Nanobody variants against an Olsenella plasmid stabilization system protein

The binder covers a helical face of the target and an adjoining strand near its N-terminus, a surface that mixes hydrophobic patches with glutamates and arginines. The target is a plasmid stabilization system protein from unclassified Olsenella, and the binder is a nanobody (VHH).

Target sequence: MTYRVLTTPAYEERFSTVLDYRLKYYGRRSAERLVSAQEKAQSLLGGTPFMGTSLVKADTAPEPGALRWVKVERYIAVYRAIEKDEAVVLLDLFHASENWRSRVAGYLRKE

Starting nanobody: EVQLVESGGGVVQPGGSLRLSCVASRITISSKMMAWYRQTPGNQRDWLATILPNGFAFYADSVKGRFTVSRDNAKNTVYLQMNSLRPEDTALYYCRDWRYSYWGQGTLVTVSS

Co-folded model of the target and the binder:
Amino acid sequence: MTYRVLTTPAYEERFSTVLDYRLKYYGRRSAERLVSAQEKAQSLLGGTPFMGTSLVKADTAPEPGALRWVKVERYIAVYRAIEKDEAVVLLDLFHASENWRSRVAGYLRKE
Amino acid sequence: EVQLVESGGGVVQPGGSLRLSCVASRITISSKMMAWYRQTPGNQRDWLATILPNGFAFYADSVKGRFTVSRDNAKNTVYLQMNSLRPEDTALYYCRDWRYSYWGQGTLVTVSS
């Protein structure tokens, strides 16, 4: 079945910031590619919620609720798939070239 | 409770036009990205168009040049103007606030002679 795909305020803020930046500095086509890529990613995650690369601590097997990521153009979308709710929750968005693995590690340590 | 209600669907001949409406209640959509989708039986929902709060819009290649999304924030409404309709546009059409993954009943568009 198809999972619902939800976003968090953090994800929305980051996505909107990137979209506005592309519109301002790179024009309509660049922004359109990002919107199209985001929509394709949401559709894919709805149908195959567990296909994203798992982010696990060393020596830890990934669980269904593990933190995962997929690429959206040049960006890393970090998410969880929540089986009980049949939902994918997009948590945050990072540029692939930044040290995003270090920044995501904070999410893992909080638990 | 928050509701998005689609309307304006119907039966139309190939080459015809329809205007769909999406009226929101219990939530103000003026600051929201809003989007249109369609679905045929046995398939995933296909994204068609997204409109930003400022009115700037993006379209899937399959409908670019034929469909136009617009908004009337005073009426808390988003529209989809569909021109040059084809049999393959036959589907159930949905709108939504980009953040909420709630899917209502939709509005049915049938394109046939």
């Amino acid at each position: 079945m198809t999972y619902r795909v939800l976003t968090t305020p953090a994800y929305e803020e980051r996505f909107s910031t990137v979209l506005d930046y592309r519109l301002k500095y790179y024009g309509r086509r660049s922004a359109e590619r990002l919107v199209s890529a985001q929509e394709k990613a949401q559709s894919l995650l709805g149908g195959t919620p567990f296909m994203g690369t798992s982010l696990v601590k060393a020596d830890t097997a990934p669980e269904p609720g593990a933190l995962r990521w997929v690429k959206v153009e040049r960006y890393i979308a970090v998410y969880r798939a929540i089986e009980k709710d049949e939902a994918v929750v997009l948590l945050d968005l990072f540029h692939a070239s930044e040290n995003w693995r270090s920044r995501v590690a904070g999410y893992l340590r909080k638990e | 409770e928050v509701q998005l209600v689609e309307s304006g669907g119907g039966v139309v001949q190939p080459g015809g036009s329809l205007r769909l409406s999406c009226v929101a209640s219990r939530i103000t959509i003026s600051s929201k990205m809003m989007a249109w989708y369609r679905q045929t039986p046995g398939n995933q929902r296909d994204w068609l168009a997204t409109i930003l709060p400022n009115g700037f819009a993006f379209y899937a290649d399959s409908v670019k040049g034929r469909f136009t999304v617009s908004r009337d924030n005073a009426k808390n409404t988003v529209y989809l103007q569909m021109n040059s309709l084809r049999p393959e546009d036959t589907a159930l059409y949905y709108c939504r606030d980009w953040r909420y993954s709630y899917w209502g009943q939709g509005t049915l568009v049938t394109v046939s002679s």

Numbering is sequential along each chain rather than by antibody convention. The nanobody's CDR2 lies against target Leu19, Leu23 and Arg28 to Val35, its framework residues Tyr37 and Trp47 meet target Glu39, and its CDR3 reaches the strand. All structures are predictions, and every outcome is computed from their interfaces rather than measured. Mutations are always in the binder, and each variant is built on and compared with the best design so far, the incumbent.

1. R96I/S101A changes two CDR3 residues: Arg96 grazes target Val5 and Gln42, while Ser101 hydrogen-bonds to the backbone of target Val5 and rests on Leu6. The variant ranks lower. It cannot be placed reliably on the target, so its contacts offer no explanation, and neither mutation can be singled out.

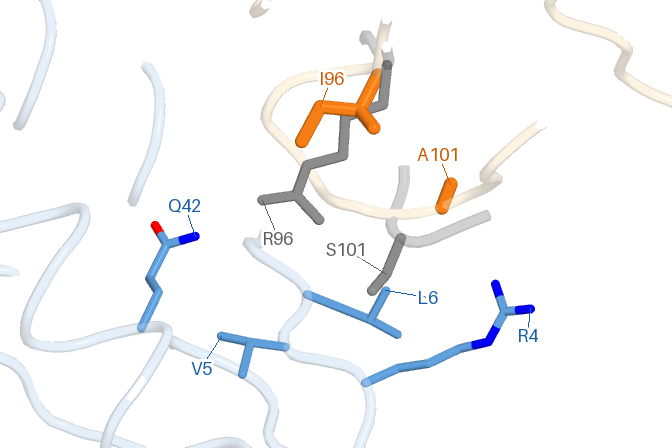
R96I/S101A beside target Arg4, Val5, Leu6 and Gln42, with old side chains in gray, new ones in orange and target residues in blue. The close-ups each come from a single predicted structure, whose polar contacts are dashed; the text counts only contacts that most of the models share.

2. A57G removes a methyl group from CDR2, where the backbone of Ala57 hydrogen-bonds to target Arg28. Predicted affinity is higher, and this variant becomes the incumbent. Gly57 keeps the bond, while binder Ser101 loses its packing against target Leu6. No new contact explains the gain, though glycine may let the loop adopt a less strained conformation.

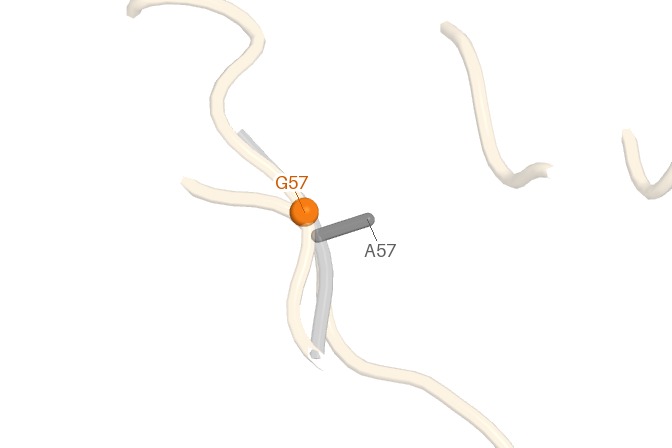
A57G, with no target residue near enough to be drawn.

3. L52F/G57P alters binder Leu52, which lies against target Leu19, and Gly57, the backbone partner of target Arg28. The pair is predicted to impair binding. Phe52 and Pro57 preserve both contacts, so the cost may come from the bulkier ring or from proline's restricted backbone.

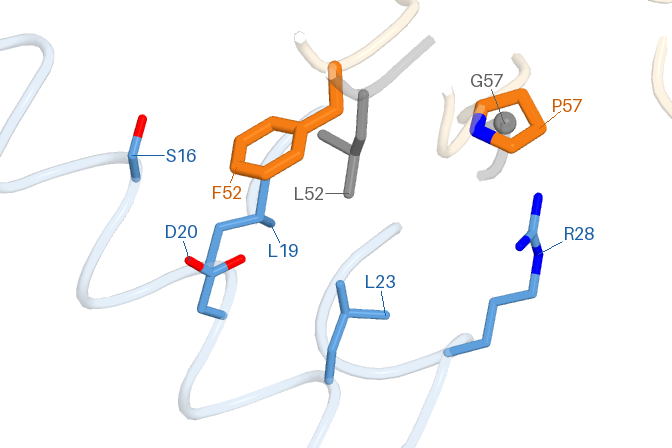
L52F/G57P with target Ser16, Leu19, Asp20, Leu23 and Arg28.

4. Y59K replaces a CDR2 tyrosine whose backbone hydrogen-bonds to target Glu32. The variant is predicted to bind more weakly. Lys59 makes no lasting contact with the target despite the nearby negative charge. The tyrosine ring plausibly helps hold the backbone in position for that bond.

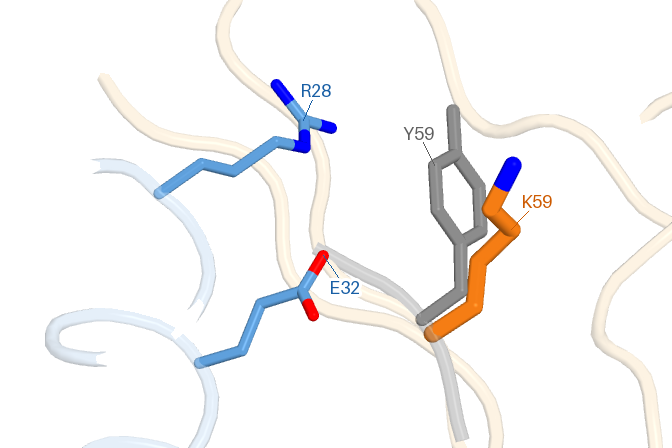
Y59K near target Arg28 and Glu32.

5. Y100N shortens a CDR3 residue that hydrogen-bonds to target Glu39 and leans on Gln42. The ranking is essentially unchanged, and the incumbent stays. Asn100 has no persistent target contact, suggesting that these interactions of the tyrosine contribute little in this design.

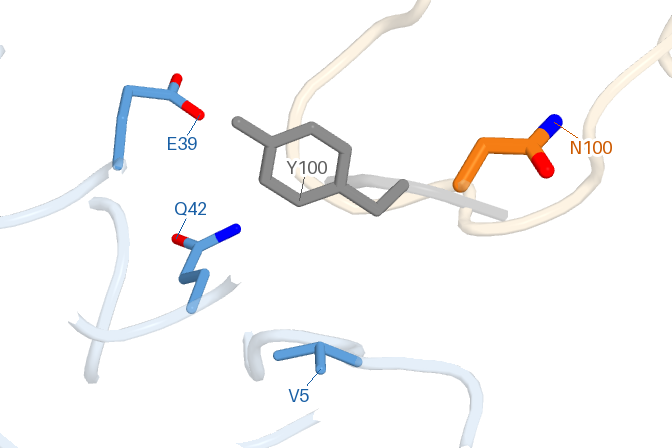
Y100N with target Val5, Glu39 and Gln42.

6. G57A/Y59T restores binder Ala57 and replaces Tyr59, at positions whose backbones bond to target Arg28 and Glu32, respectively. Predicted affinity is lower. Ala57 keeps its bond, but Thr59 loses steady contact with the target. Both mutations may contribute, since one undoes an earlier gain and the other removes the tyrosine ring again.

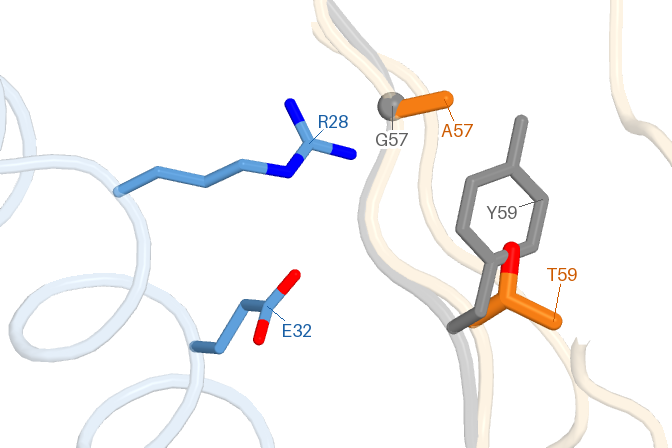
G57A/Y59T beside target Arg28 and Glu32.

7. Y59Q puts a neutral amide at the position whose backbone bonds to target Glu32. This variant ranks lower. Gln59 does not engage the target, and binder Phe58 comes off target Leu19, although binder Trp98 gains a hydrogen bond to target Glu39. Because lysine and glutamine both fall short, loss of the tyrosine is a likelier cause than charge.

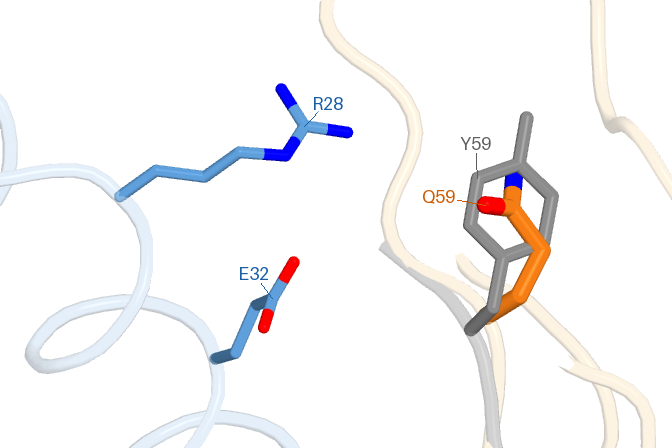
Y59Q near target Arg28 and Glu32.

8. S101G removes a CDR3 side chain that, in the incumbent, only brushes target Arg4 and Leu6. Predicted affinity is much higher, and the mutation is carried forward with A57G. Gly101 itself just skims the strand. Elsewhere, binder Tyr37 gains a hydrogen bond to the backbone of target Glu39, and binder Thr50 meets target Val35 and bonds to Glu39. Binder Arg99 loses its salt bridge to target Glu12. Glycine's small size or flexibility may let the whole nanobody settle differently.

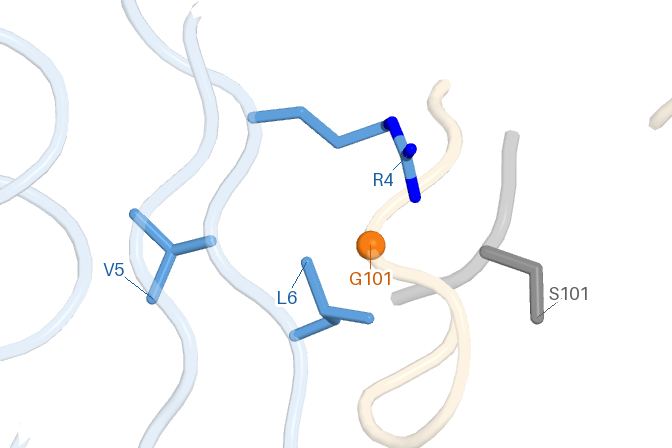
S101G alongside target Arg4, Val5 and Leu6.

9. W98F shrinks a CDR3 residue that pairs backbone to backbone with target Thr7, sits against Phe15, Gln38 and Glu39, and hydrogen-bonds to Glu39. Predicted binding is about the same, so Trp98 stays. Phe98 lacks those bonds but contacts target Thr7, Tyr11, Glu12, Phe15, Gln38 and Gln42. Binder Arg99 also regains its salt bridge to target Glu12, and the gains appear to offset the losses.

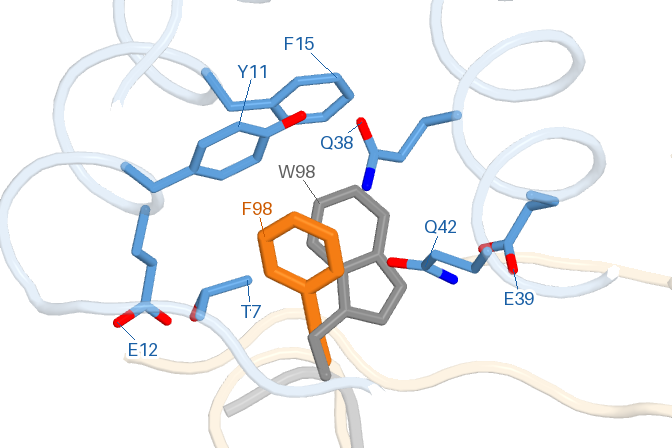
W98F among target Thr7, Tyr11, Glu12, Phe15, Gln38, Glu39 and Gln42.

10. G57L/G101R replaces two binder glycines, the first bonded to target Arg28 and the second lightly touching target Arg4 to Leu6. The variant ranks far lower, and its position on the target is uncertain. Large side chains may crowd sites where glycine is favored, but the two effects cannot be separated.

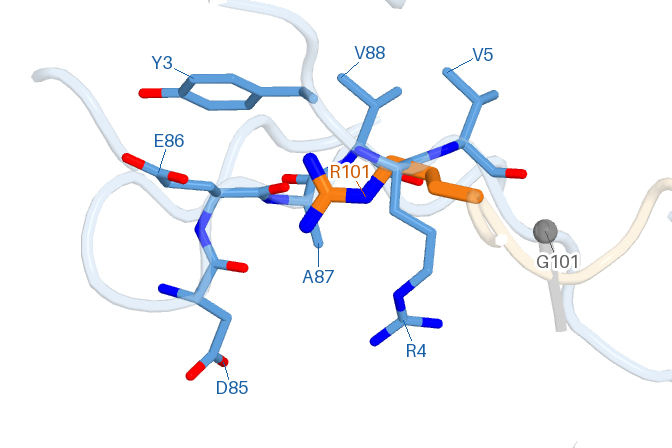
G101R, laid onto the earlier design's pose, near target Tyr3 to Val5 and Asp85 to Val88.

11. Y102P changes the CDR3 tyrosine that lies against target Arg4. It is predicted to impair binding severely. Pro102 has no stable target contact. Binder Thr50 loses its contacts with target Val35 and Glu39, and binder Tyr37 its bond to the Glu39 backbone, though binder Gln44 gains a bond to target Ser43. Besides removing an aromatic surface suited to arginine, proline may distort the loop.

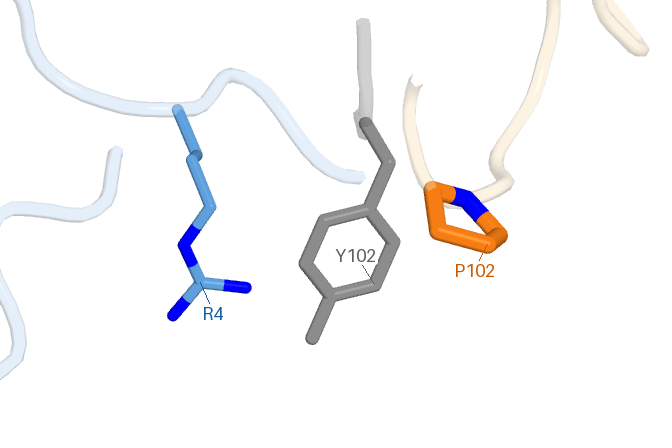
Y102P next to target Arg4.

12. Y100F/Y102F removes two hydroxyls near target Arg4, which binder Tyr100 now holds through a backbone hydrogen bond and Tyr102 through packing. Predicted affinity is much lower. Both phenylalanines retain those contacts, yet binder Tyr37, Thr50 and Trp98 each lose an interaction with target Glu39. One or both hydroxyls may support the loop's shape, but the local contacts do not explain the drop.

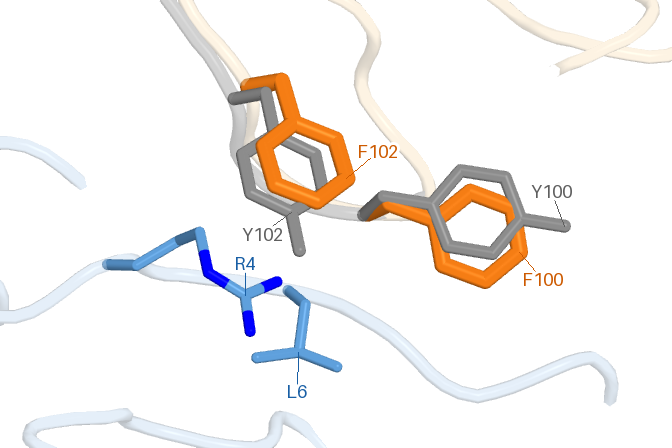
Y100F/Y102F with target Arg4 and Leu6.

13. F58R replaces a CDR2 ring nestled against target Leu19, Ala31, Glu32 and Val35. The variant is predicted to bind far more weakly, and no dependable binding arrangement emerges. This largely nonpolar patch probably accommodates a charged side chain poorly, even with a glutamate close by.

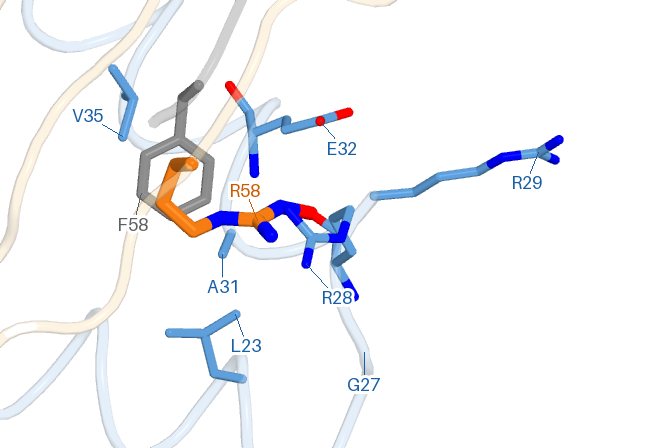
F58R among target Leu23, Arg28, Ala31, Glu32 and Val35.

14. W98Y/Y100I changes binder Trp98, which contacts target Thr7, Phe15, Gln38 and Glu39, and binder Tyr100, whose backbone bonds to target Arg4. The variant ranks about level and is not kept. Tyr98 preserves the hydrogen bonds to target Thr7 and Glu39, and Ile100 the bond to Arg4. New bonds from binder Met33 to target Glu12 and binder Arg96 to target Gln42 may compensate for contacts lost by binder Tyr37 and Thr50.

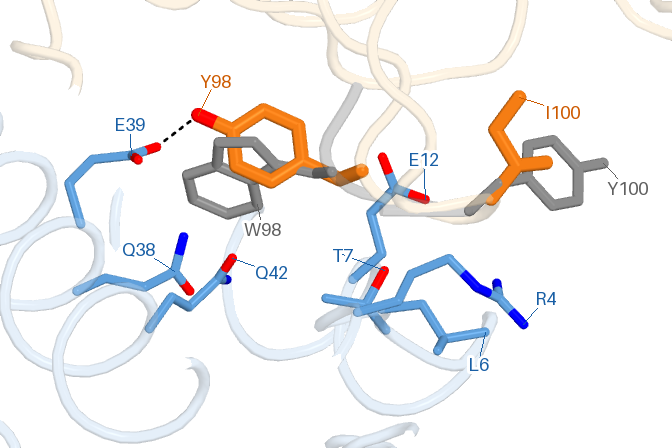
W98Y/Y100I with target Arg4, Thr7, Glu12, Gln38 and Glu39.

15. A35Y/R96K enlarges CDR1 Ala35, which scarcely reaches target Glu39, and replaces binder Arg96, now hydrogen-bonded to the backbone of target Val5. The pair ranks much lower. Tyr35 bonds to target Gln42 and binder Trp98 gains packing, but Lys96 loses the strand bond, and binder Tyr37, Trp47 and Thr50 each lose a helix contact. Either crowding by tyrosine or lysine's shorter reach could be responsible.

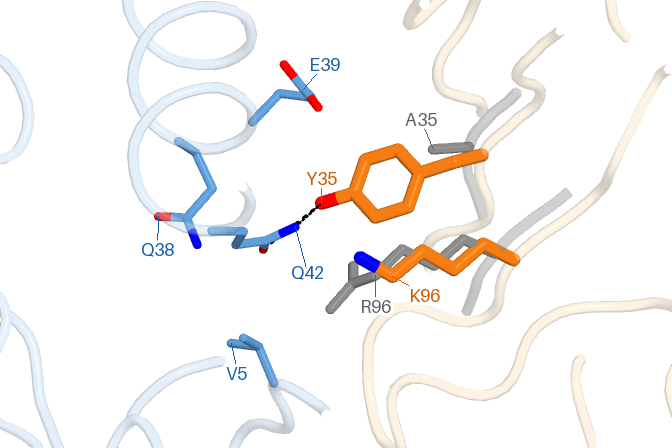
A35Y/R96K near target Val5, Gln38, Glu39 and Gln42.

16. Y59Q/Y100R replaces two tyrosines whose backbones bond to target Glu32 and Arg4, respectively. Predicted binding is far weaker. Both bonds disappear, leaving Gln59 in marginal contact with target Arg28 and Arg100 with target Arg4 and Leu6. Y59Q is unfavorable alone in variant 7, and repulsion between binder Arg100 and target Arg4 may add to the cost.

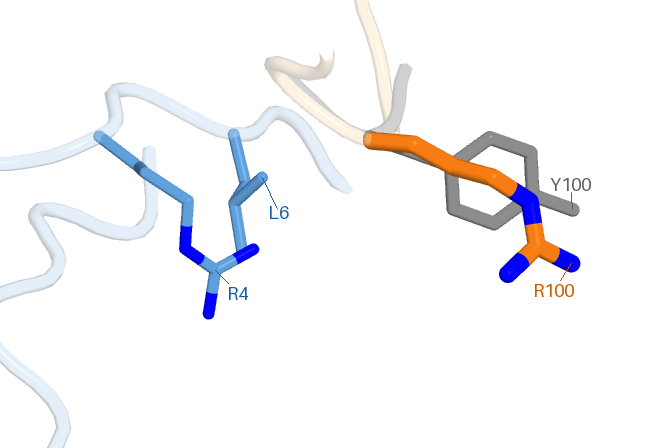
Y100R beside target Arg4 and Leu6.

17. K32I/M33I alters CDR1, where Lys32 makes no consistent target contact and Met33 rests on target Phe15. The variant is predicted to bind more tightly and becomes the incumbent. Ile32 only grazes target Glu12, while Ile33 lies against it and bonds to it through the binder backbone. Binder Trp98 gains contacts with target Thr7 and Glu12, as some contacts with Glu39 are lost, along with a bond from binder Arg99 to target Thr7. The branched side chains may seat the loops closer to target Glu12, though neither mutation is tested alone.

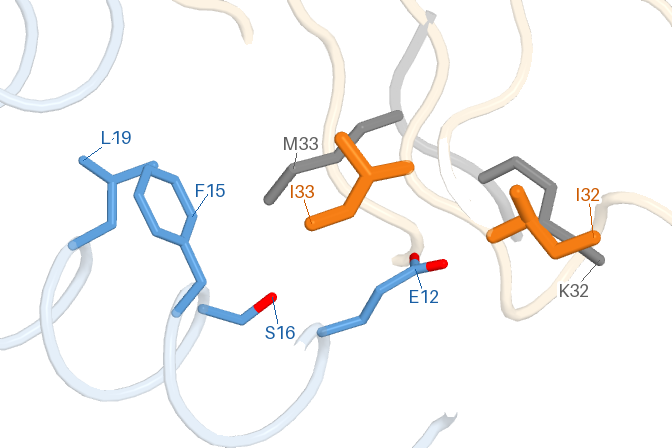
K32I/M33I with target Glu12, Phe15, Ser16 and Leu19.

The best design overall is variant 17, which carries K32I/M33I/A57G/S101G. It ranks far higher than the start, and its interface is predicted with confidence.

Final nanobody: EVQLVESGGGVVQPGGSLRLSCVASRITISSIIMAWYRQTPGNQRDWLATILPNGFGFYADSVKGRFTVSRDNAKNTVYLQMNSLRPEDTALYYCRDWRYGYWGQGTLVTVSS

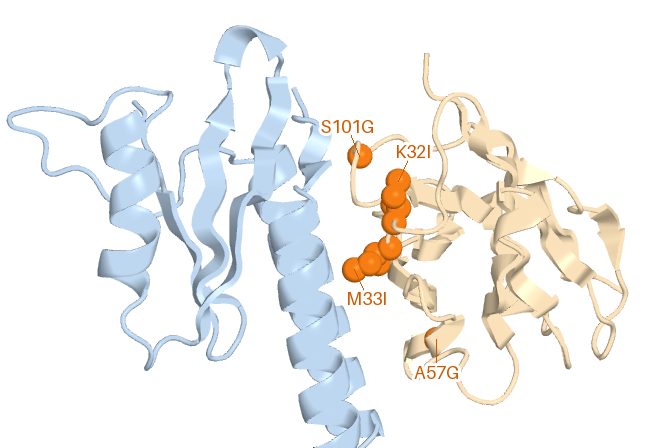
The final complex, with the target in pale blue, the binder in pale orange and side chains that differ from the start as orange spheres.

On the target's helices, the predictions favor hydrophobic cover with polar contacts alongside. Binder Phe58, flanked by Trp47, Leu52 and Phe56, covers the patch formed by target Leu19, Leu23, Ala31 and Val35. Binder Tyr37 and Trp98 bond to target Glu39, while binder Lys64 and Arg99 form salt bridges with target Glu32 and Glu12. Along the strand, binder Arg96 and Trp98 to Tyr100 supply hydrogen bonds involving the backbone, and Tyr102 lies against target Arg4.

Among the binder positions varied, the predictions favor glycine at 57 and especially 101, phenylalanine at 58, tyrosine at 59 and 102, and isoleucines as a pair at 32 and 33. Position 98 accepts each aromatic residue tried, and position 100 tolerates asparagine or, together with Tyr98, isoleucine. They disfavor arginine at 58, lysine or glutamine at 59, and proline at 102. The paired changes most worth avoiding are bulky residues at 57 and 101, loss of both hydroxyls at 100 and 102, A35Y/R96K and Y59Q/Y100R.